# Antibody substitutions against a Planctomycetia transposase domain

The target is a Transposase IS111A/IS1328/IS1533 N-terminal domain-containing protein from Planctomycetia.

Target sequence: MEFTMSARSDAACFVGIDLHKDTLTACTIAAKGGEITYRKIACVAREKVREFLANLPRPSVVAIETVGFYRWLWTEAELVVDQVLLADARGA

Starting Fv, numbered sequentially along each chain: VH: QVQLVQSGAEVKKPGSSVKVSCKASGGTFRNLIISWVRQAPGQGLEWMGRINPLSGYTNYAQKFQGRVTITADESTSTAYMELSSLRSEDTAVYYCASRDHSDGDYFLGLPIWGQGTMVTVSS VL: DIQMTQSPSSLSASVGDRVTITCRASQGIVSFLAWYQQKPGKAPKLLIYDADKLHTGVPSRFSGSGSGTDFTFTISSLQPEDIATYYCQQSLSLPRTFGGGTKVEIK

In silico complex, binder last:
């Protein structure tokens, strides 16, 4: 997964979102301590996606794969997180 | 049909503050992301910051961090931009602009603009 | 911050001419780019969003293209009412950033 730009240095957490047709898998990495957690959410469950994003420790950085229809997820994240990065998964 | 109406022109002295209002009508205020953009005479557009009135979450351009405060009052459907420690180079037209984040196509840019508020900073 | 470099800064063309304006982003922005028209004394007006989509009510002589870092705005046949300054704006990253503008005049 390649990112088009670098994450902000003051982030409290980093989230990588692997987006598929019907589900997404979020990998959250705490900036302090490096703890890694995973969560899988159905894409149609928009309120659960919003809740997940809104409850991230701030400042939050979210990276979204540009495979499939990612624009709805970018829109949801952009409203509540501190930085959204887009990743090109095709070469990975 | 969302409309944004801004407060009137202001003349300010260096070192003072200005607070410009932006009243929304014709839509659901909490769904509007309100951005502030300024334009100095003869110059280009400069994005200052924005607010999501639903969450209260704000983002500011680094250039204005510490001098700008953007707020929203749902009860009056009004957003505000306050710029402090004014200098002569802050002389500009200040625009509020928005998009409706409940719209399915959030890639619309800024479709809705206020009429602009001239702020002149002179001694 | 993502810097938007717009060229030319000004141009002069005849009615009926094809006008092309370019905008280059300092980092990839996919298609998250808008074009605005601004006439003197007026607020900017959205023309193009998502690089190539016409906003409602915008005449079909206006078009946009590009992705990644290189974008083009075209007026297929310049009309007298198209005299204005045109701006690109990236909408991928915060802060949002505008290009420096292109002033279009009739010669």
């Amino acid at each position: 997964m390649e990112f088009t730009m670098s994450a902000r240095s003051d982030a409290a957490c980093f989230v990588g979102i692997d987006l598929h047709k019907d589900t997404l898998t979020a990998c959250t990495i705490a900036a302090k301590g490096g703890e890694i957690t995973y969560r899988k959410i159905a894409c149609v469950a928009r309120e659960k996606v919003r809740e997940f994003l809104a409850n991230l420790p701030r400042p939050s950085v979210v990276a979204i794969e540009t495979v499939g229809f990612y624009r709805w997820l970018w829109t949801e994240a952009e409203l509540v997180v501190d930085q959204v990065l887009l990743a090109d998964a095709r070469g990975a | 049909q969302v409309q944004l109406v801004q407060s009137g022109a202001e003349v300010k002295k260096p070192g003072s503050s200005v607070k410009v209002s932006c009243k929304a009508s014709g839509g659901t205020f909490r769904n509007l992301i309100i951005s502030w953009v300024r334009q100095a005479p003869g110059q280009g557009l400069e994005w200052m910051g924005r607010i999501n009135p639903l969450s209260g979450y704000t983002n500011y351009a680094q250039k204005f961090q510490g001098r700008v405060t953007i707020t929203a009052d749902e009860s009056t459907s009004t957003a505000y931009m306050e710029l402090s420690s004014l200098r002569s180079e802050d002389t500009a037209v200040y625009y509020c602009a928005s998009r409706d984040h409940s719209d399915g196509d959030y890639f619309l840019g800024l479709p809705i603009w206020g009429q602009g508020t001239m702020v002149t900073v002179s001694s | 911050d993502i810097q938007m470099t717009q060229s030319p800064s000004s141009l002069s063309a005849s009615v009926g001419d094809r006008v092309t304006i370019t905008c280059r982003a300092s980092q990839g922005i996919v298609s998250f780019l808008a074009w605005y028209q601004q006439k003197p004394g007026k607020a900017p007006k959205l023309l193009i969003y998502d690089a190539d989509k016409l906003h409602t009510g915008v005449p079909s002589r206006f078009s946009g293209s590009g992705s990644g870092t290189d974008f083009t705005f075209t007026i297929s046949s310049l009309q007298p009412e198209d005299i204005a300054t045109y701006y690109c704006q990236q909408s991928l990253s915060l802060p949002r950033t505008f290009g420096g503008g292109t002033k279009v005049e009739i010669k």

All structures and binding outcomes here are computed predictions, not measurements.

## Round 1: VH R50N, VL V30Y/D50E

VH R50N with VL V30Y/D50E is predicted to bind far worse than the starting design, which remains the running best. VH R50, in CDR-H2, forms a salt bridge with target E78 and hydrogen-bonds to its backbone. VL D50 pairs with target R71, while VL V30 only grazes target Y70 and L86. The variant cannot be placed reliably. Asparagine's lack of charge and reach is a plausible cause, but the substitutions are not separated.

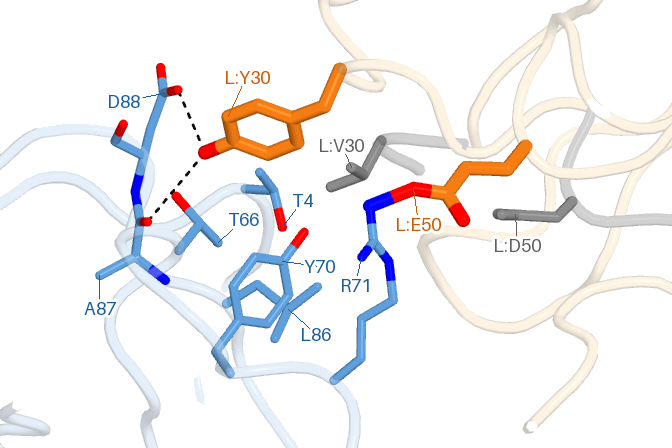
VL V30Y/D50E near target Y70, R71 and L86, with old side chains gray, new ones orange and target residues blue. Only one of the repeated predictions is pictured each time, with dashes for its possible hydrogen bonds; the description keeps to bonds found in a majority of the models.

## Round 2: VL L92F

The calculation disfavors VL L92F, so leucine stays. This CDR-L3 residue rests against target W74, on a helix, and L86, on a strand. Phenylalanine leaves the binding pose uncertain. It is also hydrophobic, so its larger, rigid ring may simply fit this space poorly.

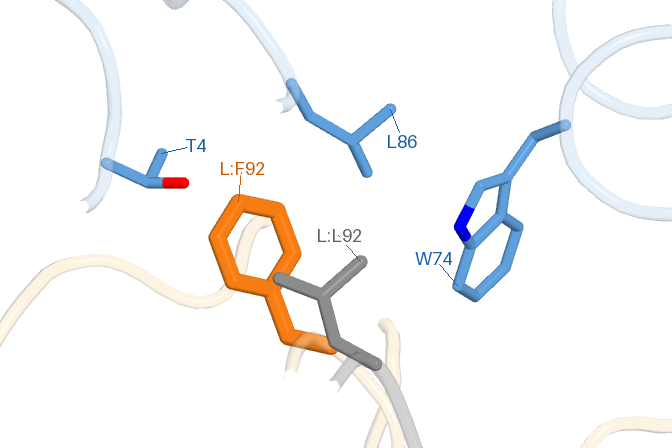
VL L92F with target T4, W74 and L86.

## Round 3: VL F32Y/K53Q/S93I

VL F32Y/K53Q/S93I is strongly disfavored by the calculation and is dropped. VL F32, in CDR-L1, lies against target Y70 and W74, VL S93 touches target M5, and VL K53 has no consistent contact. No dependable pose emerges. Tyrosine's hydroxyl may be awkward among the aromatic rings, though any of the substitutions could contribute.

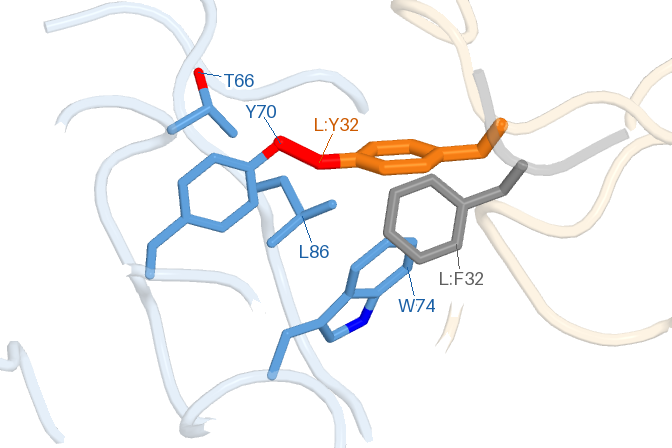
VL F32Y with target T66, Y70, W74 and L86.

## Round 4: VH I33V/Y106N, VL L92M

Combining VH I33V/Y106N with VL L92M gives a design that is predicted to bind better and becomes the running best. The smaller VH V33 keeps the contact with target L79. VL M92 retains target W74 and exchanges L86 for T4, perhaps helped by its flexibility.

In CDR-H3, VH N106 gives up the tyrosine's contact with target T75. VH H101 now meets both T75 and target E76, hydrogen-bonding to the latter. Removing the tyrosine may let the loop settle differently, but the gain belongs to the whole set.

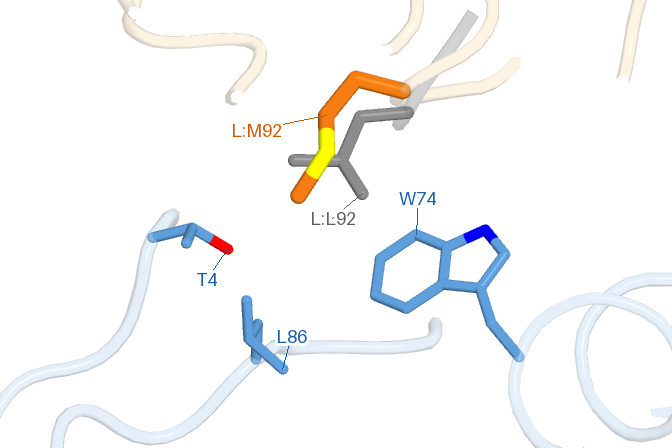
VL L92M with target T4, W74 and L86.

## Round 5: VH R50P, VL F32D/S93K

Predicted binding is much worse for VH R50P with VL F32D/S93K, and the round 4 design stands. Proline cannot reproduce the arginine's bonds to target E78. Aspartate replaces the ring beside target W74 with a charge, and lysine brings another charge near target M5. Any of these could explain why the model finds no convincing pose.

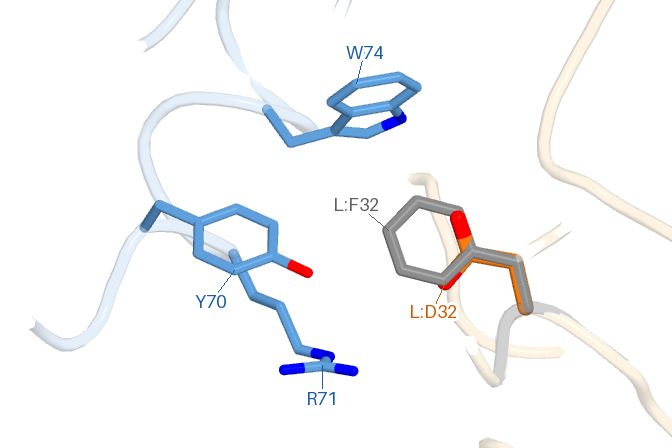
VL F32D overlaid on the earlier design's pose, with target Y70, R71 and W74.

## Round 6: VL S91D

On its own, VL S91D is predicted to bind far worse and is not kept. The CDR-L3 serine only brushes target W74, so lost contacts do not explain the result. The variant's placement is uncertain. One possibility is that a carboxylate here disturbs the loops that present the neighboring contact residues.

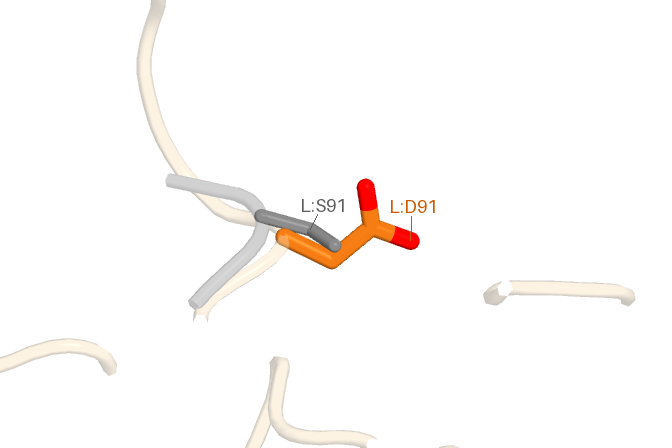
VL S91D, with no target residue close enough to be drawn.

## Round 7: VH R50F/R99M, VL F32W

The calculation strongly disfavors VH R50F/R99M with VL F32W, leaving the running best unchanged. VH R99, in CDR-H3, forms a salt bridge with target E78, as VH R50 does. Their replacements are nonpolar, and tryptophan enlarges the ring beside target W74. No reliable complex results. Stripping charge partners from E78 is a likely cause, so this says little about tryptophan itself.

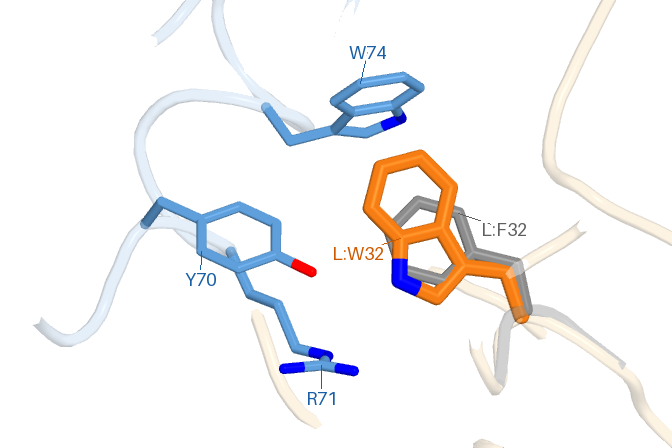
VL F32W placed on the earlier design's pose, beside target Y70, R71 and W74.

## Round 8: VH Y57F, VL S93V/R96Y

VH Y57F with VL S93V/R96Y is set aside because it is predicted to bind much worse. In the running best, VH Y57 of CDR-H2 hydrogen-bonds to target R58 and D82 and lies against R58, L79, V80 and V81. Phenylalanine lacks its hydroxyl. VL R96Y removes the CDR-L3 salt bridge to target E78, while VL S93V alters the contact with target M5. The pose is unresolved, and either polar loss could matter.

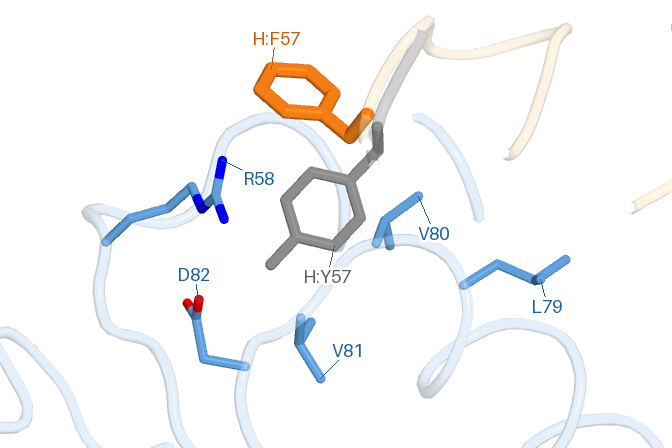
VH Y57F overlaid on the earlier design's pose, with target R58, L79, V80, V81 and D82.

## Round 9: VH R50Y/R99D, VL Q27M

For VH R50Y/R99D with VL Q27M, the prediction is far worse binding, and nothing is carried forward. Both VH salt bridges to target E78 are removed, and aspartate could repel that glutamate. VL Q27 has only a glancing contact with target M5. The VH substitutions are therefore the likelier reason the model cannot settle on a pose.

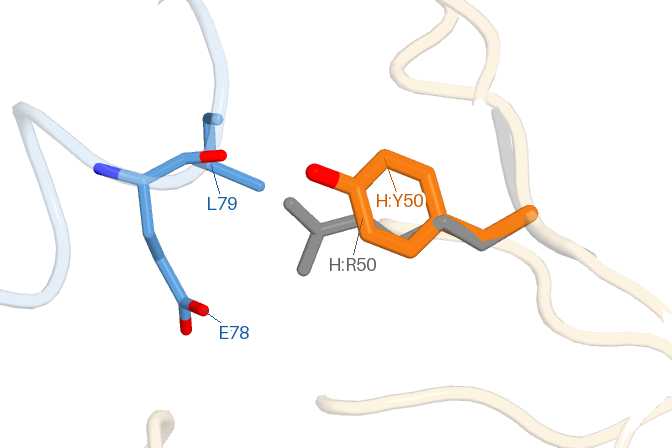
VH R50Y laid onto the earlier design's pose, near target E78 and L79.

## Round 10: VL F32L

VL F32L is heavily disfavored by the calculation, so phenylalanine stays. Leucine preserves hydrophobic character but lacks the flat ring that lies against target W74, and the variant has no well-defined pose. This isolated substitution suggests that the site needs a particular shape as well as a nonpolar surface.

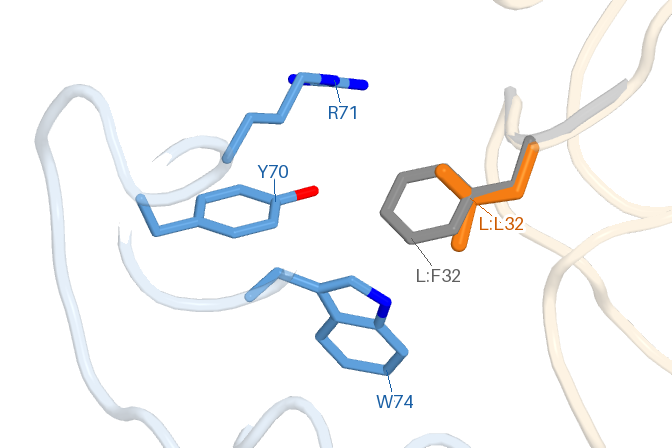
VL F32L on the earlier design's pose, with target Y70, R71 and W74.

## Round 11: VL F32R

With VL F32R, the design is predicted to bind far worse, and the running best holds. Arginine can stack against tryptophan, but no credible pose shows it doing so with target W74. Beyond the loss of the phenyl ring, a positive charge near target R71 may be unwelcome.

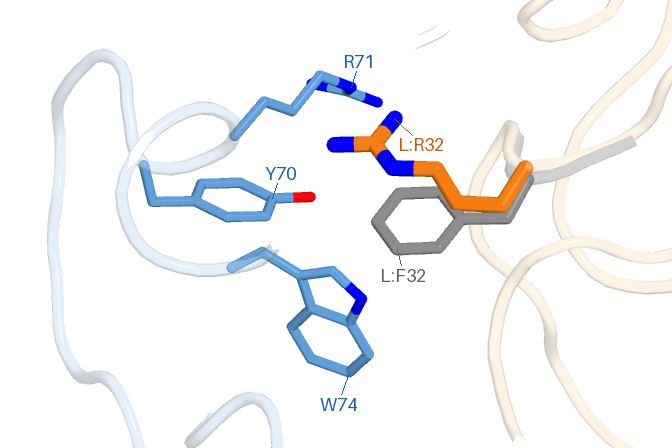
VL F32R superimposed on the earlier design's pose, with target Y70, R71 and W74.

## Round 12: VH S55L

The calculation favors VH S55L, which joins the running best. The CDR-H2 serine has no lasting contact with the target, whereas leucine reaches target V80. Nearby VH N52 also gains a contact with target L79. The improvement comes from this substitution alone, plausibly through better coverage of the hydrophobic end of the target helix.

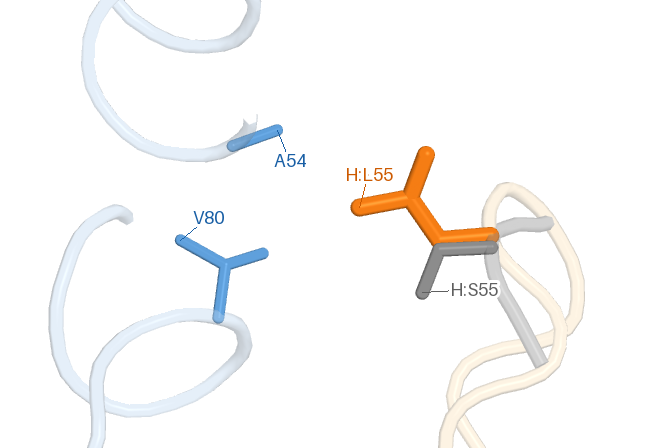
VH S55L with target A54 and V80.

## Round 13: VH H101F/N106G, VL S91D

VH H101F/N106G with VL S91D is predicted to bind much worse than the round 12 design and is discarded. VH H101 sits against target T75, E76 and L79, and phenylalanine cannot make its hydrogen bond to E76. Neither VH N106 nor VL S91 holds a steady contact. The variant's pose is unreliable, but VL S91D was already strongly disfavored alone, so the cost of losing histidine remains unknown.

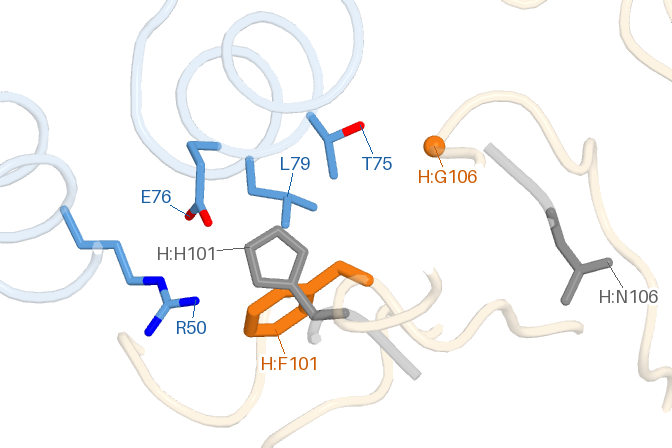
VH H101F/N106G with target R50, T75, E76 and L79.

## Round 14: VH D105E/G109A, VL S93I

VH D105E/G109A with VL S93I is favored by the calculation and becomes the new running best. Isoleucine turns a marginal contact with target M5 into nonpolar packing, which suits a methionine. The CDR-H3 positions make no consistent target contact before or after, though they could affect loop shape, so credit cannot be assigned. VL S93I also appeared in round 3, a reminder that a disfavored set can contain a usable substitution.

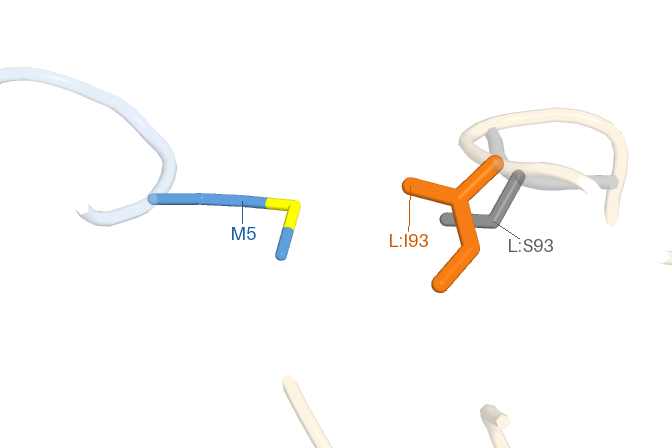
VL S93I with target M5.

## Round 15: VL F32N

Introducing VL F32N leads to far worse predicted binding, and the round 14 design is retained. The phenylalanine here contacts both target Y70 and W74. A small polar amide is unlikely to cover those rings, and the model gives no trustworthy placement. Together with leucine and arginine, this points to a need for the phenyl ring's shape.

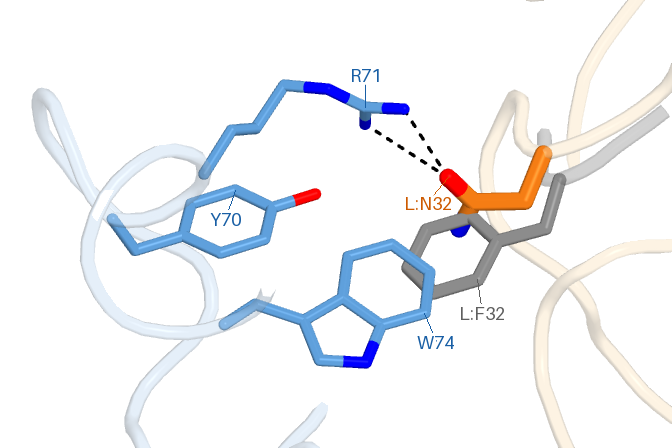
VL F32N with target Y70, R71 and W74.

## Round 16: VH R99V

VH R99V is strongly disfavored by the calculation and is not adopted. Short, nonpolar valine cannot form the salt bridge to target E78, and the pose becomes uncertain even with VH R50 and VL R96 still present. The other arginines apparently cannot compensate, which also fits the sets containing VH R99M and R99D.

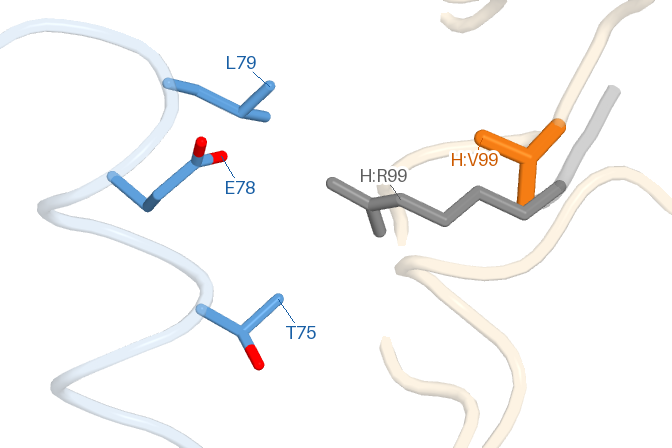
VH R99V with target T75, E78 and L79.

## Round 17: VH R50N/Y57L, VL I93F

The variant carrying VH R50N/Y57L and VL I93F is predicted to bind far worse, so the running best is unchanged. It removes an arginine from target E78, takes away the ring beside target V80 and adds bulk next to target M5. No clear pose is found. Every set replacing VH R50 is strongly disfavored, which suggests that it matters, although it is never changed alone.

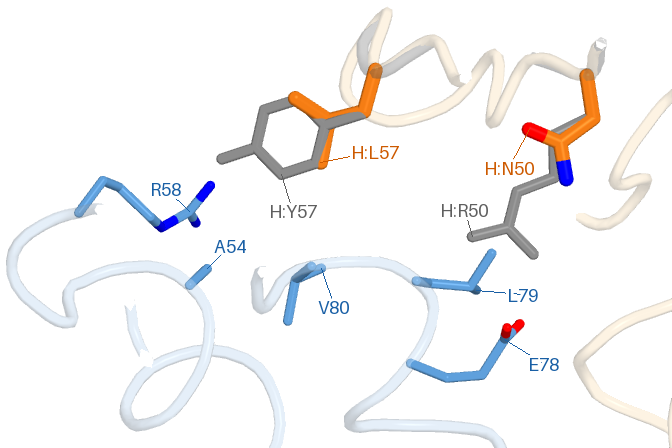
VH R50N/Y57L overlaid on the earlier design's pose, with target R58, E78, L79 and V80.

## The resulting design

The overall best is the round 14 design, carrying VH I33V/S55L/D105E/Y106N/G109A and VL L92M/S93I. It is predicted to bind far better than the start, with moderate confidence in the modelled interface.

Sequence: VH: QVQLVQSGAEVKKPGSSVKVSCKASGGTFRNLVISWVRQAPGQGLEWMGRINPLLGYTNYAQKFQGRVTITADESTSTAYMELSSLRSEDTAVYYCASRDHSDGENFLALPIWGQGTMVTVSS VL: DIQMTQSPSSLSASVGDRVTITCRASQGIVSFLAWYQQKPGKAPKLLIYDADKLHTGVPSRFSGSGSGTDFTFTISSLQPEDIATYYCQQSMILPRTFGGGTKVEIK

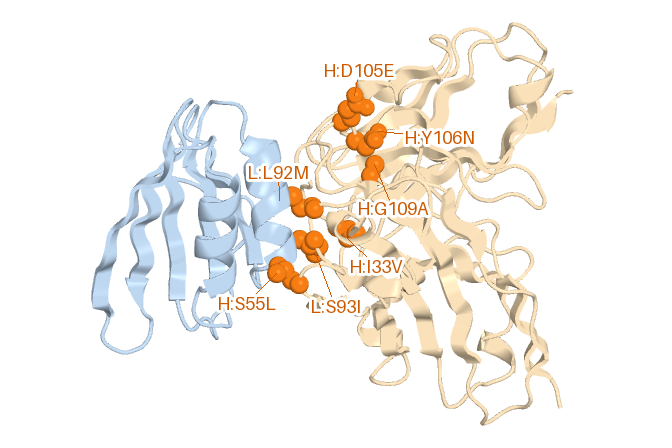
The whole final complex, with the target pale blue, the binder pale orange and side chains that differ from the start as orange spheres.

## What this target wants from a binder

The predictions favor a binder that follows the target helix from Y70 to V80, with positive charge around E78. VH R50, VH R99 and VL R96 supply that charge, and only VH R99 is tested in isolation. Target R71 takes a salt bridge from VL D50 and a hydrogen bond from VL S31, while target E76 hydrogen-bonds with VH H101.

Around these polar contacts, the calculation favors well-fitted nonpolar surfaces. VL F32 covers target Y70 and W74, VH F107 meets R71 and W74, and VH L108 meets T75 and E78. Flexible VL M92 lies against target T4 and W74, with VL I93 against M5. Target L79 and V80 are covered by VH V33, N52 and Y57. Leucine at VH 55 is favored, although its V80 contact does not clearly persist in the final model.

The predictions argue against replacing VL F32, placing aspartate at VL 91 or phenylalanine at VL 92, and removing arginines from around target E78. They favor keeping that core and adjusting the nonpolar contacts at its edges.